Edits to a minibinder against a Fluviispira ParB/Sulfiredoxin domain-containing protein

A tryptophan in a loop marks this site on the ParB/Sulfiredoxin domain-containing protein from Fluviispira. The site also takes in charged loop residues and a helix bearing leucines and an isoleucine. An 83-residue minibinder met it with its third and fourth helices and the loop between them. Binding was never measured, and all structures and effects described here came from a prediction model.

Target sequence: MNISLELIEIEEIIPHEDTDSLAIDILLSKIKSDGYWSNPIAIDKNTRIIMDGHHRVEVARKMGIRRIPCYLLSYEDNYISVVNWKTNDIFEVKKILETAITGNKLPVKTTRHIITIPLYYVKIDLNILSK

Starting binder: GKKKMSIEEYEDLVIYRYNKGDTIDKAIDVLAEKLGVDEETAKKIKKAVKRLIDEFIDDGDIDDIEEILRLIVRYIAKVEMSQ

Backbone model:
């Protein structure tokens, strides 16, 4: 199975969950010290909704990063499932899609996207991502 | 005068305790004691550490528990020493 890895303009990427500001600050310090981006985020190719990487996107915004390395996945694929973090009950993708329409983000750590295929790390200089 | 630990010394303390087999909670208890924070603040710190570890591991940006611990401890020490 070929998984598309692309640099996506940050303005196209749509969050569906709130983020932890403390986690953002610490992650920002780490990525800035690294000088490179190592962990691509996962987004739905049809909607650009974040599946994995909410904090990394907010760090990118704070750092002035213009494009983010993204694996383009699909909720229709059999290797994606979503559960509630606390209960492990199935989380309806319909509710995630509704947040994109309304803009009413879910609380931090509500959805857990289980991606059963391997997604690999990269090493992309932050200067390339900032244009 | 009493010598204050450096931020790096706080990091090393937590990593040392963790590597000797302490739970993260116990290692953070020792950190809180060395920082001189009260019990209420120590409980808040432990709760924040647990949340942050889960977040960094779940996001997959940092998969090395020792690196995670150093980053968290560095941040906590900076905050507490500046107050």
């Amino acid at each position: 199975m070929n998984i598309s890895l692309e640099l996506i303009e940050i303005e196209e990427i749509i969050p569906h969950e709130d983020t932890d500001s403390l986690a953002i600050d610490i992650l920002l310090s780490k990525i800035k010290s690294d000088g490179y981006w190592s962990n691509p985020i996962a987004i739905d190719k049809n909607t650009r909704i974040i599946m994995d990487g909410h904090h990394r996107v907010e760090v990118a915004r704070k750092m002035g990063i213009r494009r983010i390395p993204c694996y383009l996945l699909s909720y229709e694929d059999n290797y994606i499932s979503v559960v509630n973090w606390k209960t492990n009950d199935i989380f309806e993708v319909k509710k995630i899609l509704e947040t994109a329409i309304t803009g009413n983000k879910l609380p931090v750590k509500t959805t857990r996207h289980i991606i059963t295929i391997p997604l690999y790390y990269v090493k992309i200089d932050l200067n390339i991502l900032s244009k | 005068g009493k010598k204050k630990m450096s931020i790096e010394e706080y990091e090393d303390l937590v990593i040392y305790r963790y590597n000797k087999g302490d739970t993260i909670d116990k290692a953070i208890d020792v950190l809180a004691e060395k920082l001189g924070v009260d019990e209420e603040t120590a409980k808040k710190i432990k709760k924040a550490v647990k949340r942050l570890i889960d977040e960094f591991i779940d996001d997959g940006d940092i998969d090395d528990i020792e690196e995670i611990l150093r980053l968290i401890v560095r941040y906590i020490a900076k905050v507490e020493m500046s107050q």

Each variant was made from, and compared with, the working design, meaning the best one so far.

1. I62K replaced a binder loop isoleucine that lay against the target's Lys30. Predicted affinity was lower, and the edit was dropped. The model could not place this variant reliably, but a new positive charge beside Lys30 may have been repelled.

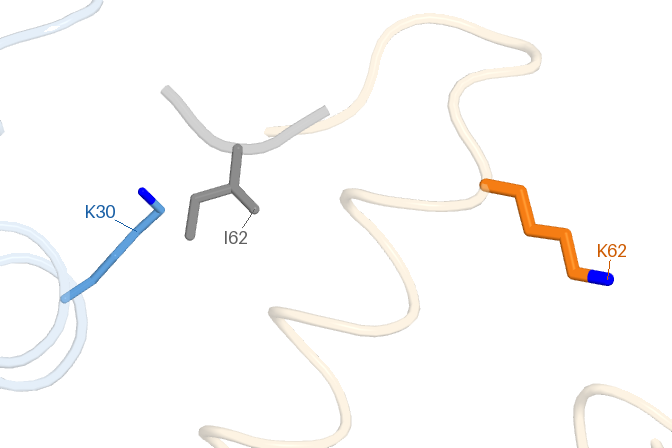
I62K laid onto the earlier pose beside the target's Lys30, with the old side chain gray, the new one orange and target residues blue. In every panel, a dashed line is a polar contact in that particular model; the text counts only contacts that most of the models share.

2. F56M changed a helix 3 ring resting on the target's Ala23, Ile26 and Leu27, while E67P removed a helix 4 salt bridge to its Lys30. Predicted affinity was much lower, and neither edit was kept. No dependable pose emerged. Proline tends to disrupt helices and was a plausible cause, though it was not tested alone.

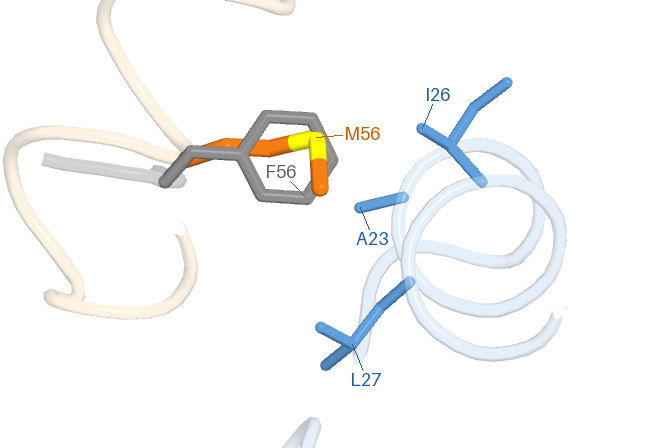
F56M with the target's Ala23, Ile26 and Leu27.

3. E55A, E67K and Y75F came together. Binder Glu55 had hydrogen-bonded to the target's His55, Glu67 had paired with its Lys30, and Tyr75 had covered its Leu22 and Ile26. Predicted affinity was about the same, so the working design stood. Ala55 touched the target's Asp20, Lys67 found no lasting partner, and Phe75 kept the tyrosine's contacts. The lost polar bonds were apparently dispensable, or offset by other changes.

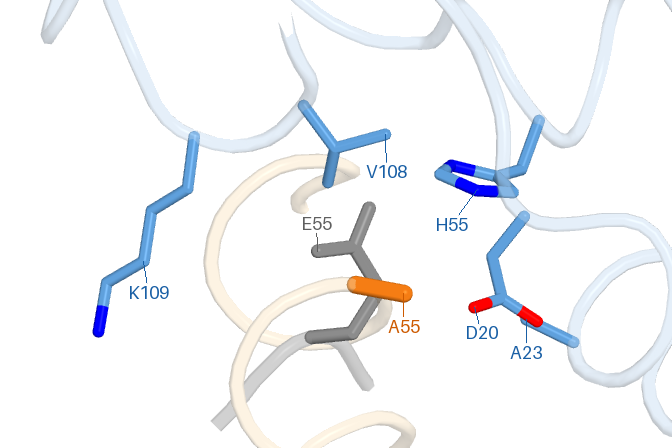
E55A with the target's Asp20, Ala23, His55, Val108 and Lys109.

4. E80A removed a helix 4 glutamate that had no regular contact with the target. Predicted affinity hardly moved, and the edit was not retained. Alanine made no lasting contact either, as expected of a position outside the interface.

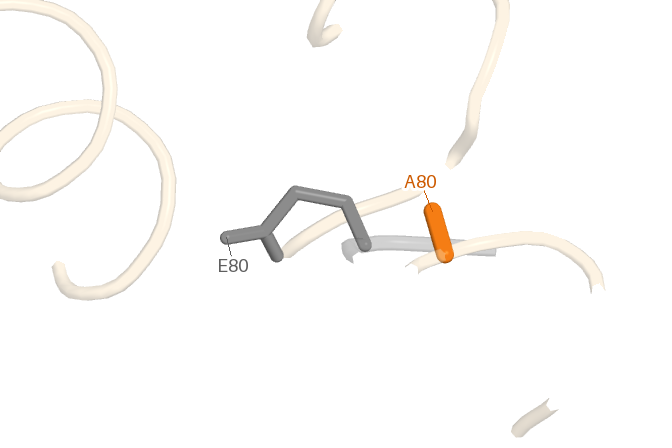
E80A, with no target residue near enough to be drawn.

5. L52R and L71Q replaced two binder leucines, the first lying on the target's Leu22, Ala23 and Ile26, the second against its Lys30. The pair gave much lower predicted affinity and was discarded. The pose was uncertain, but putting charged and polar groups where leucines had been probably spoiled the hydrophobic packing.

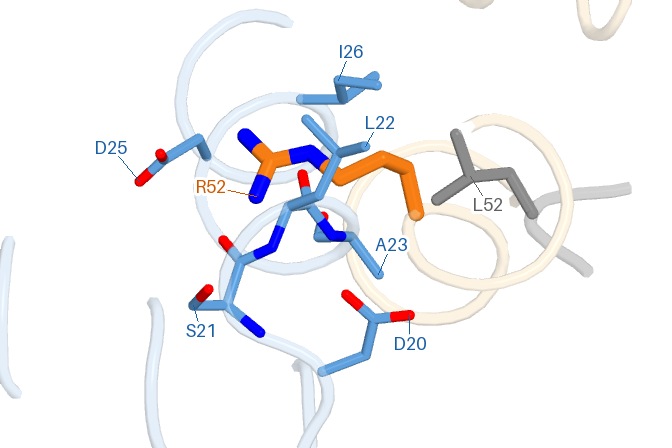
L52R laid onto the earlier pose, near the target's Leu22, Ala23 and Ile26.

6. D54T, I62K and Y75L altered an aspartate that grazed the target's Lys109, the isoleucine on its Lys30, and the tyrosine over its Leu22 and Ile26. Predicted affinity was far lower, and all were dropped. No trustworthy pose was found. I62K had already been unfavorable alone, and losing the ring at 75 may have added to the cost.

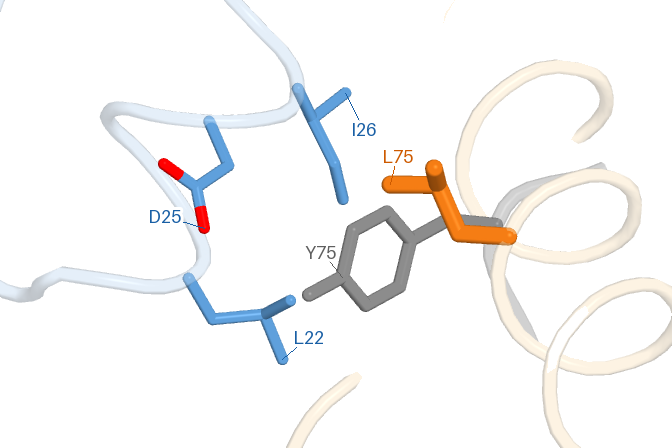
Y75L laid onto the earlier pose, near the target's Leu22, Asp25 and Ile26.

7. D54Y and D58I replaced two helix 3 aspartates. Asp54 had only brushed the target's Lys109, whereas Asp58 had formed a salt bridge with it and leaned on the target's Trp85. With predicted affinity much lower, neither was kept. The binder's placement was unreliable, though removing both acids near a lysine offered a likely explanation.

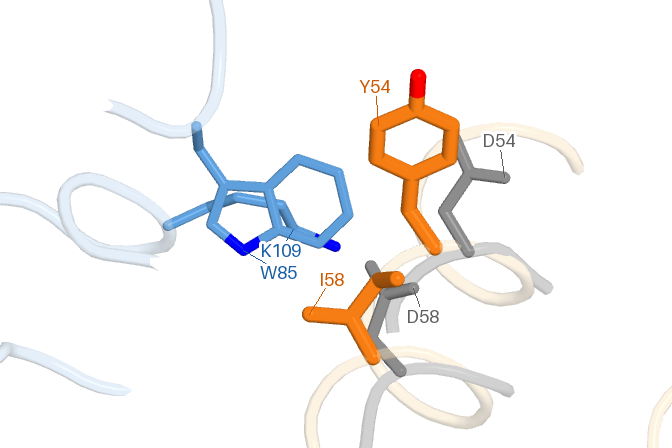
D58I and D54Y with the target's Trp85 and Lys109.

8. I72F enlarged a helix 4 residue that only just reached the target's Ile26. Predicted affinity was higher, and this variant became the working design. Phe72 settled against Ile26, as did binder Leu71, while Tyr75 reached the target's Asp25. The larger ring probably filled spare room along the target helix.

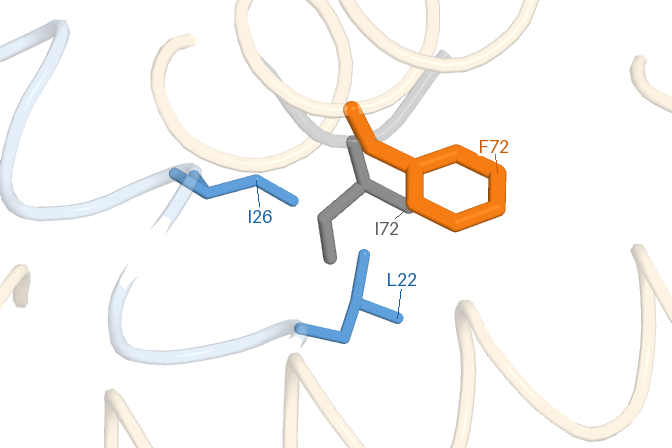
I72F with the target's Leu22 and Ile26.

9. F56V shrank the binder residue covering the target's Ala23, Ile26 and Leu27, and F72I removed the ring on its Ile26. Predicted affinity was much lower, so both phenylalanines stayed. The model gave no firm pose. Smaller side chains at both positions presumably left the hydrophobic patch poorly covered.

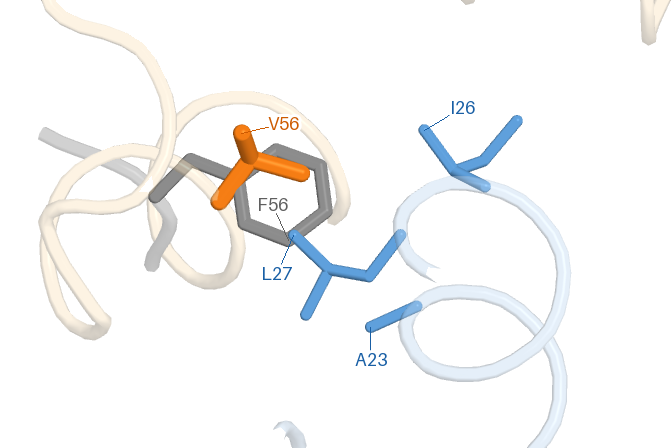
F56V with the target's Ala23, Ile26 and Leu27.

10. E55L and F56M changed neighbors in helix 3. Glu55 had hydrogen-bonded to the target's His55 but sat near the like charge of its Asp20, and Phe56 had covered its Ala23, Ile26 and Leu27. Predicted affinity was much higher, and both edits entered the working design. Leu55 nestled among the target's Asp20, His55, Val108 and Lys109. Met56 held Ile26 and Leu27, although Phe72 lost its contact with Ile26. Trading charge repulsion for packing may explain the gain, but neither edit was isolated. Methionine's success here also pointed toward the proline as the problem in variant 2.

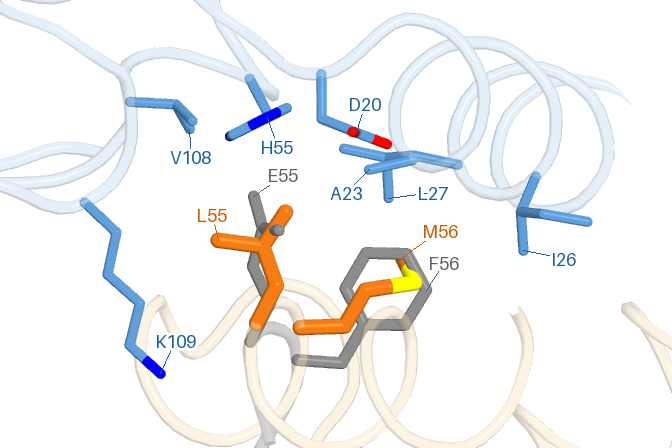
E55L and F56M with the target's Asp20, Ile26, Leu27, His55, Val108 and Lys109.

11. L52F, I62V and Y75F were combined. Binder Leu52 had touched the target's Leu22, Ala23 and Ile26, Ile62 its Lys30, and Tyr75 its Leu22, Asp25 and Ile26. The result was far lower predicted affinity, and the working design was unchanged. Val62 and Phe75 preserved the old contacts, but Phe52 missed Leu22, and binder Met56 came away from Ile26 and Leu27. A bulky ring at 52 may have crowded its neighbors, though the other edits could have contributed.

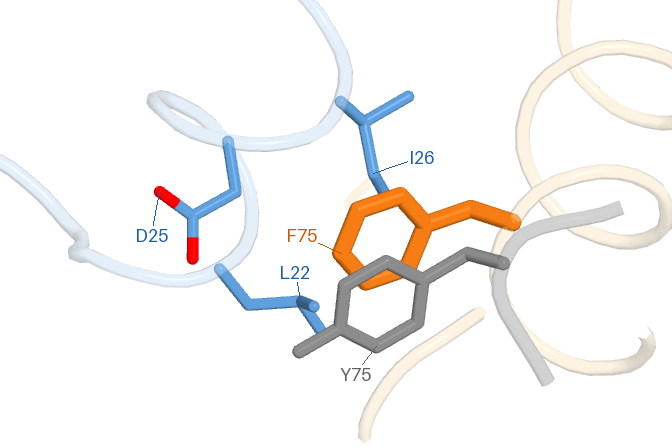
Y75F with the target's Leu22, Asp25 and Ile26.

12. D59R reversed the charge of a helix 3 residue that hydrogen-bonded to the target's His55 and had a backbone hydrogen bond with its Arg56. Predicted affinity was much lower, and the variant was set aside. Arg59 merely skimmed the target's Asp52 and Trp85. The binder shifted, separating its Leu55 from the target's His55 and Val108, and its Asp63 from the target's Tyr121. In this setting, the long side chain seemed to find no good place.

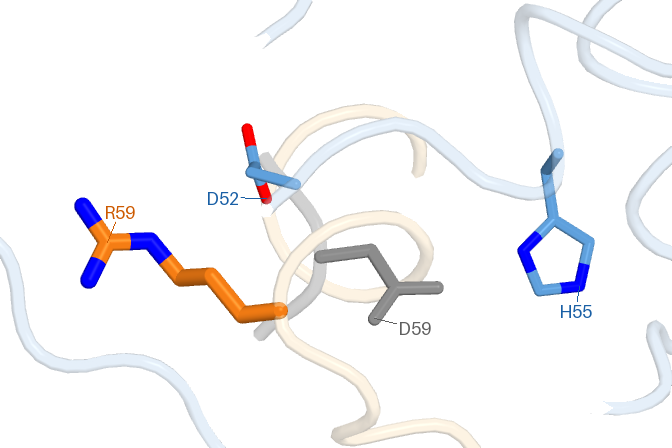
D59R with the target's Asp52 and His55.

13. D58E lengthened the binder acid that lay on the target's Trp85 and paired with its Lys109. Predicted affinity came out lower, so aspartate remained. Glu58 still touched Trp85 but paired with the target's Arg112 instead, and binder Leu55 left the target's Val108. The charge was conserved, which suggested that reach mattered too.

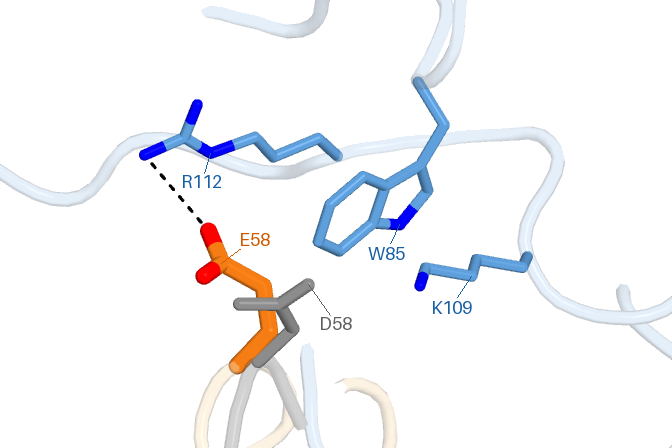
D58E with the target's Trp85, Lys109 and Arg112.

14. D58F replaced that same partner of Trp85 and Lys109, and G60Q replaced a loop glycine with a backbone hydrogen bond to the target's Asn39. Together they left predicted affinity far lower and were rejected. Gln60 kept the backbone bond and Phe58 touched Trp85, but the salt bridge vanished, as did binder Leu55's contact with the target's Val108. Losing the acid probably hurt, and losing glycine may also have strained the turn.

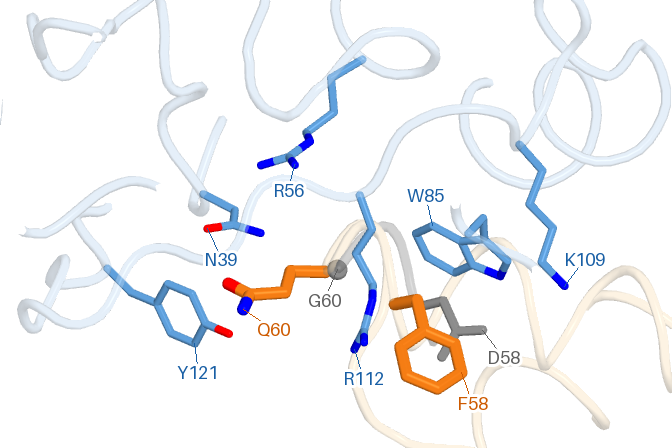
D58F and G60Q with the target's Asn39, Trp85 and Lys109.

15. D63I removed a binder loop aspartate that hydrogen-bonded to the target's Tyr121. Predicted affinity was lower, and the edit went no further. Ile63 had no steady partner, and binder Asp59 now lay near the target's like-charged Asp52. A nonpolar side chain could not replace the hydrogen bond, which may account for the drop.

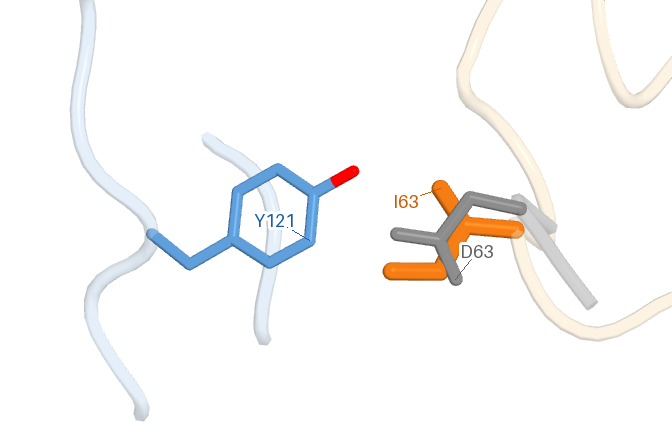
D63I with the target's Tyr121.

16. D58W put a large ring in place of the aspartate contacting the target's Trp85 and Lys109. This gave lower predicted affinity and was not adopted. Trp58 lay against the target's Trp85 and Arg112, while the salt bridge and binder Leu55's contact with the target's Val108 were lost. Aromatic packing apparently could not make up for them.

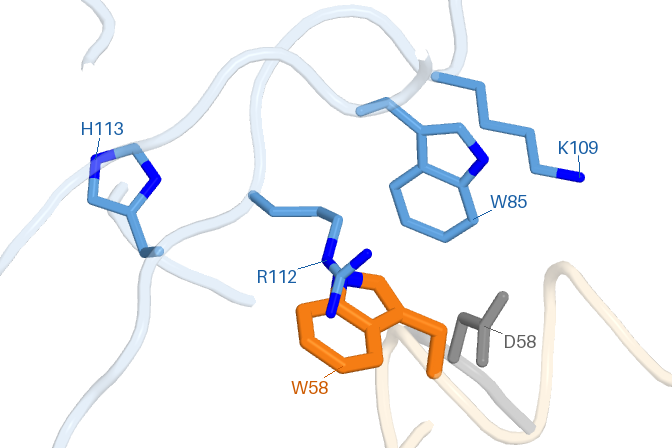
D58W with the target's Trp85, Lys109 and Arg112.

17. M56V shortened the binder side chain resting on the target's Ile26 and Leu27. Predicted affinity was lower, so methionine stayed. Val56 only grazed the target's Ala23, binder Leu55 lost the target's His55 and Val108, and binder Asp63 lost its bond to Tyr121. Valine was probably too short to reach across the patch, consistent with variant 9.

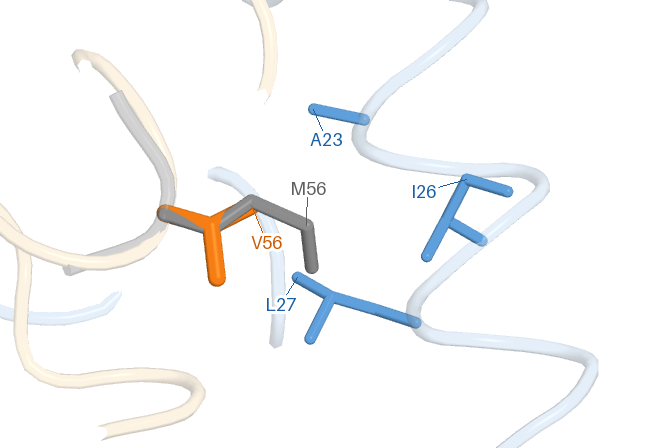
M56V with the target's Ala23, Ile26 and Leu27.

18. A48D, L52V and D59R all lay in helix 3. Ala48 had brushed the target's Leu22, Leu52 had covered its Leu22, Ala23 and Ile26, and Asp59 had bonded to its His55 and Arg56. Predicted affinity was higher, and all three edits joined the working design. Asp48 met Leu22, while Val52 kept Leu22 and Ala23 and binder Phe72 regained Ile26. Arg59 formed a salt bridge with the target's Glu17, hydrogen-bonded to its Thr111 backbone and lay along its Trp85 and Lys109, keeping the backbone bond with Arg56. Because D59R alone had been very unfavorable, the accompanying edits may have let the helix sit in a way that accommodated arginine. Their separate contributions remained unknown.

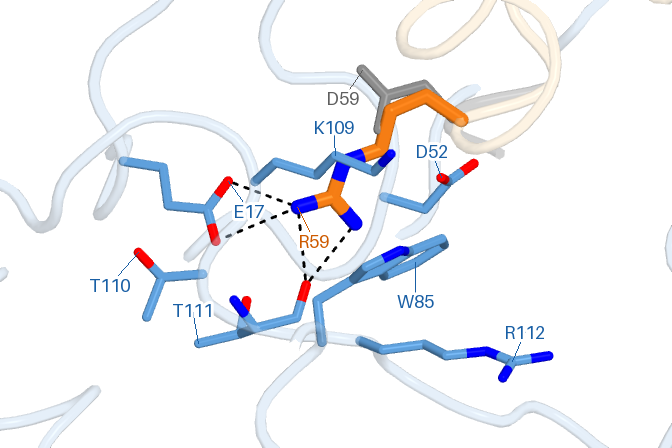
D59R with the target's Glu17, Trp85, Lys109 and Thr111.

19. M56L, Y75H and E80L replaced the methionine on the target's Ile26 and Leu27, the tyrosine that covered its Leu22 and Ile26 and hydrogen-bonded to its Asp25, and a glutamate away from the interface. Predicted affinity was essentially unchanged, and the working design was retained. Leu56 touched the target's Ala23 and Ile26, His75 kept the packing without the hydrogen bond, and Leu80 stayed out of contact. Binder Leu55 lost the target's His55 and Val108, while binder Asp54 gained a salt bridge to Lys109, so gains and losses may have balanced.

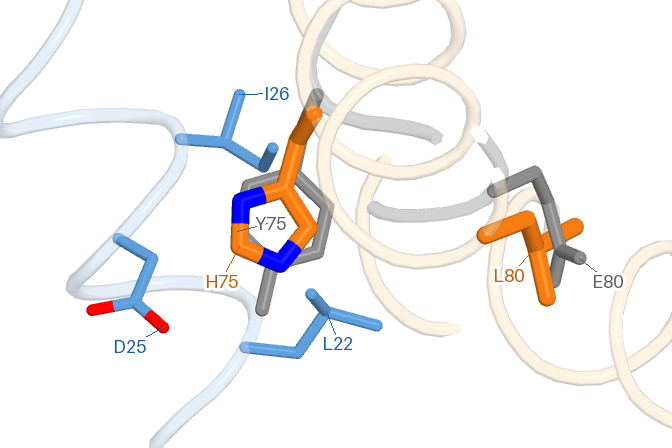
Y75H and E80L, with the target's Leu22, Asp25 and Ile26.

The best design overall was variant 18, carrying A48D, L52V, E55L, F56M, D59R and I72F. Its predicted affinity was much higher than that of the starting binder, and its interface was modelled with confidence.

Final binder: GKKKMSIEEYEDLVIYRYNKGDTIDKAIDVLAEKLGVDEETAKKIKKDVKRVIDLMIDRGDIDDIEEILRLFVRYIAKVEMSQ

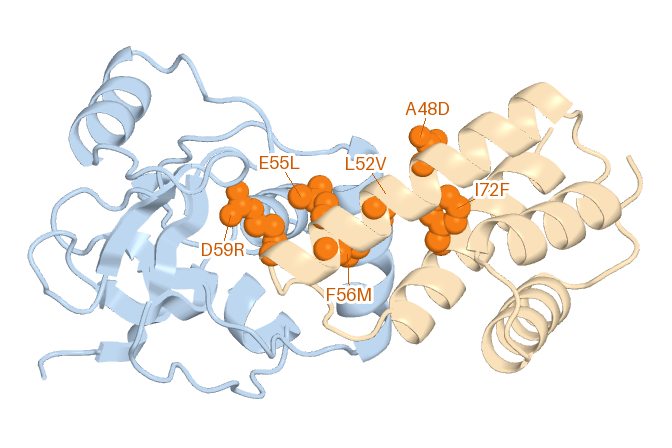
The whole final complex, with the target pale blue, the binder pale orange and the side chains that differ from the start as orange spheres.

The predictions favored hydrophobic cover for the target's Leu22, Ala23, Ile26 and Leu27. On the binder, that meant valine or leucine at 52, a side chain longer than valine at 56, leucine at 71, phenylalanine at 72 and a ring at 75. Leucine at 55, introduced alongside Met56, extended the packing to the target's His55, Val108 and Lys109.

Among the polar positions, the predictions most clearly favored aspartate at binder 58, paired with the target's Lys109 beside Trp85. Arginine at 59, reaching the target's Glu17, was favored only in the company of Asp48 and Val52. Binder Arg51 paired with the target's Asp20 and Asp61 with its Arg56, though neither was edited. In the binder loop, the best design kept Gly60, Ile62 and Asp63, while position 80 appeared to matter little.

The predictions argued against lysine at binder 62, valine at 56, isoleucine at 63, and longer or nonpolar replacements at 58. Proline at 67 and arginine or phenylalanine at 52 also looked best avoided, although each was seen only alongside other edits.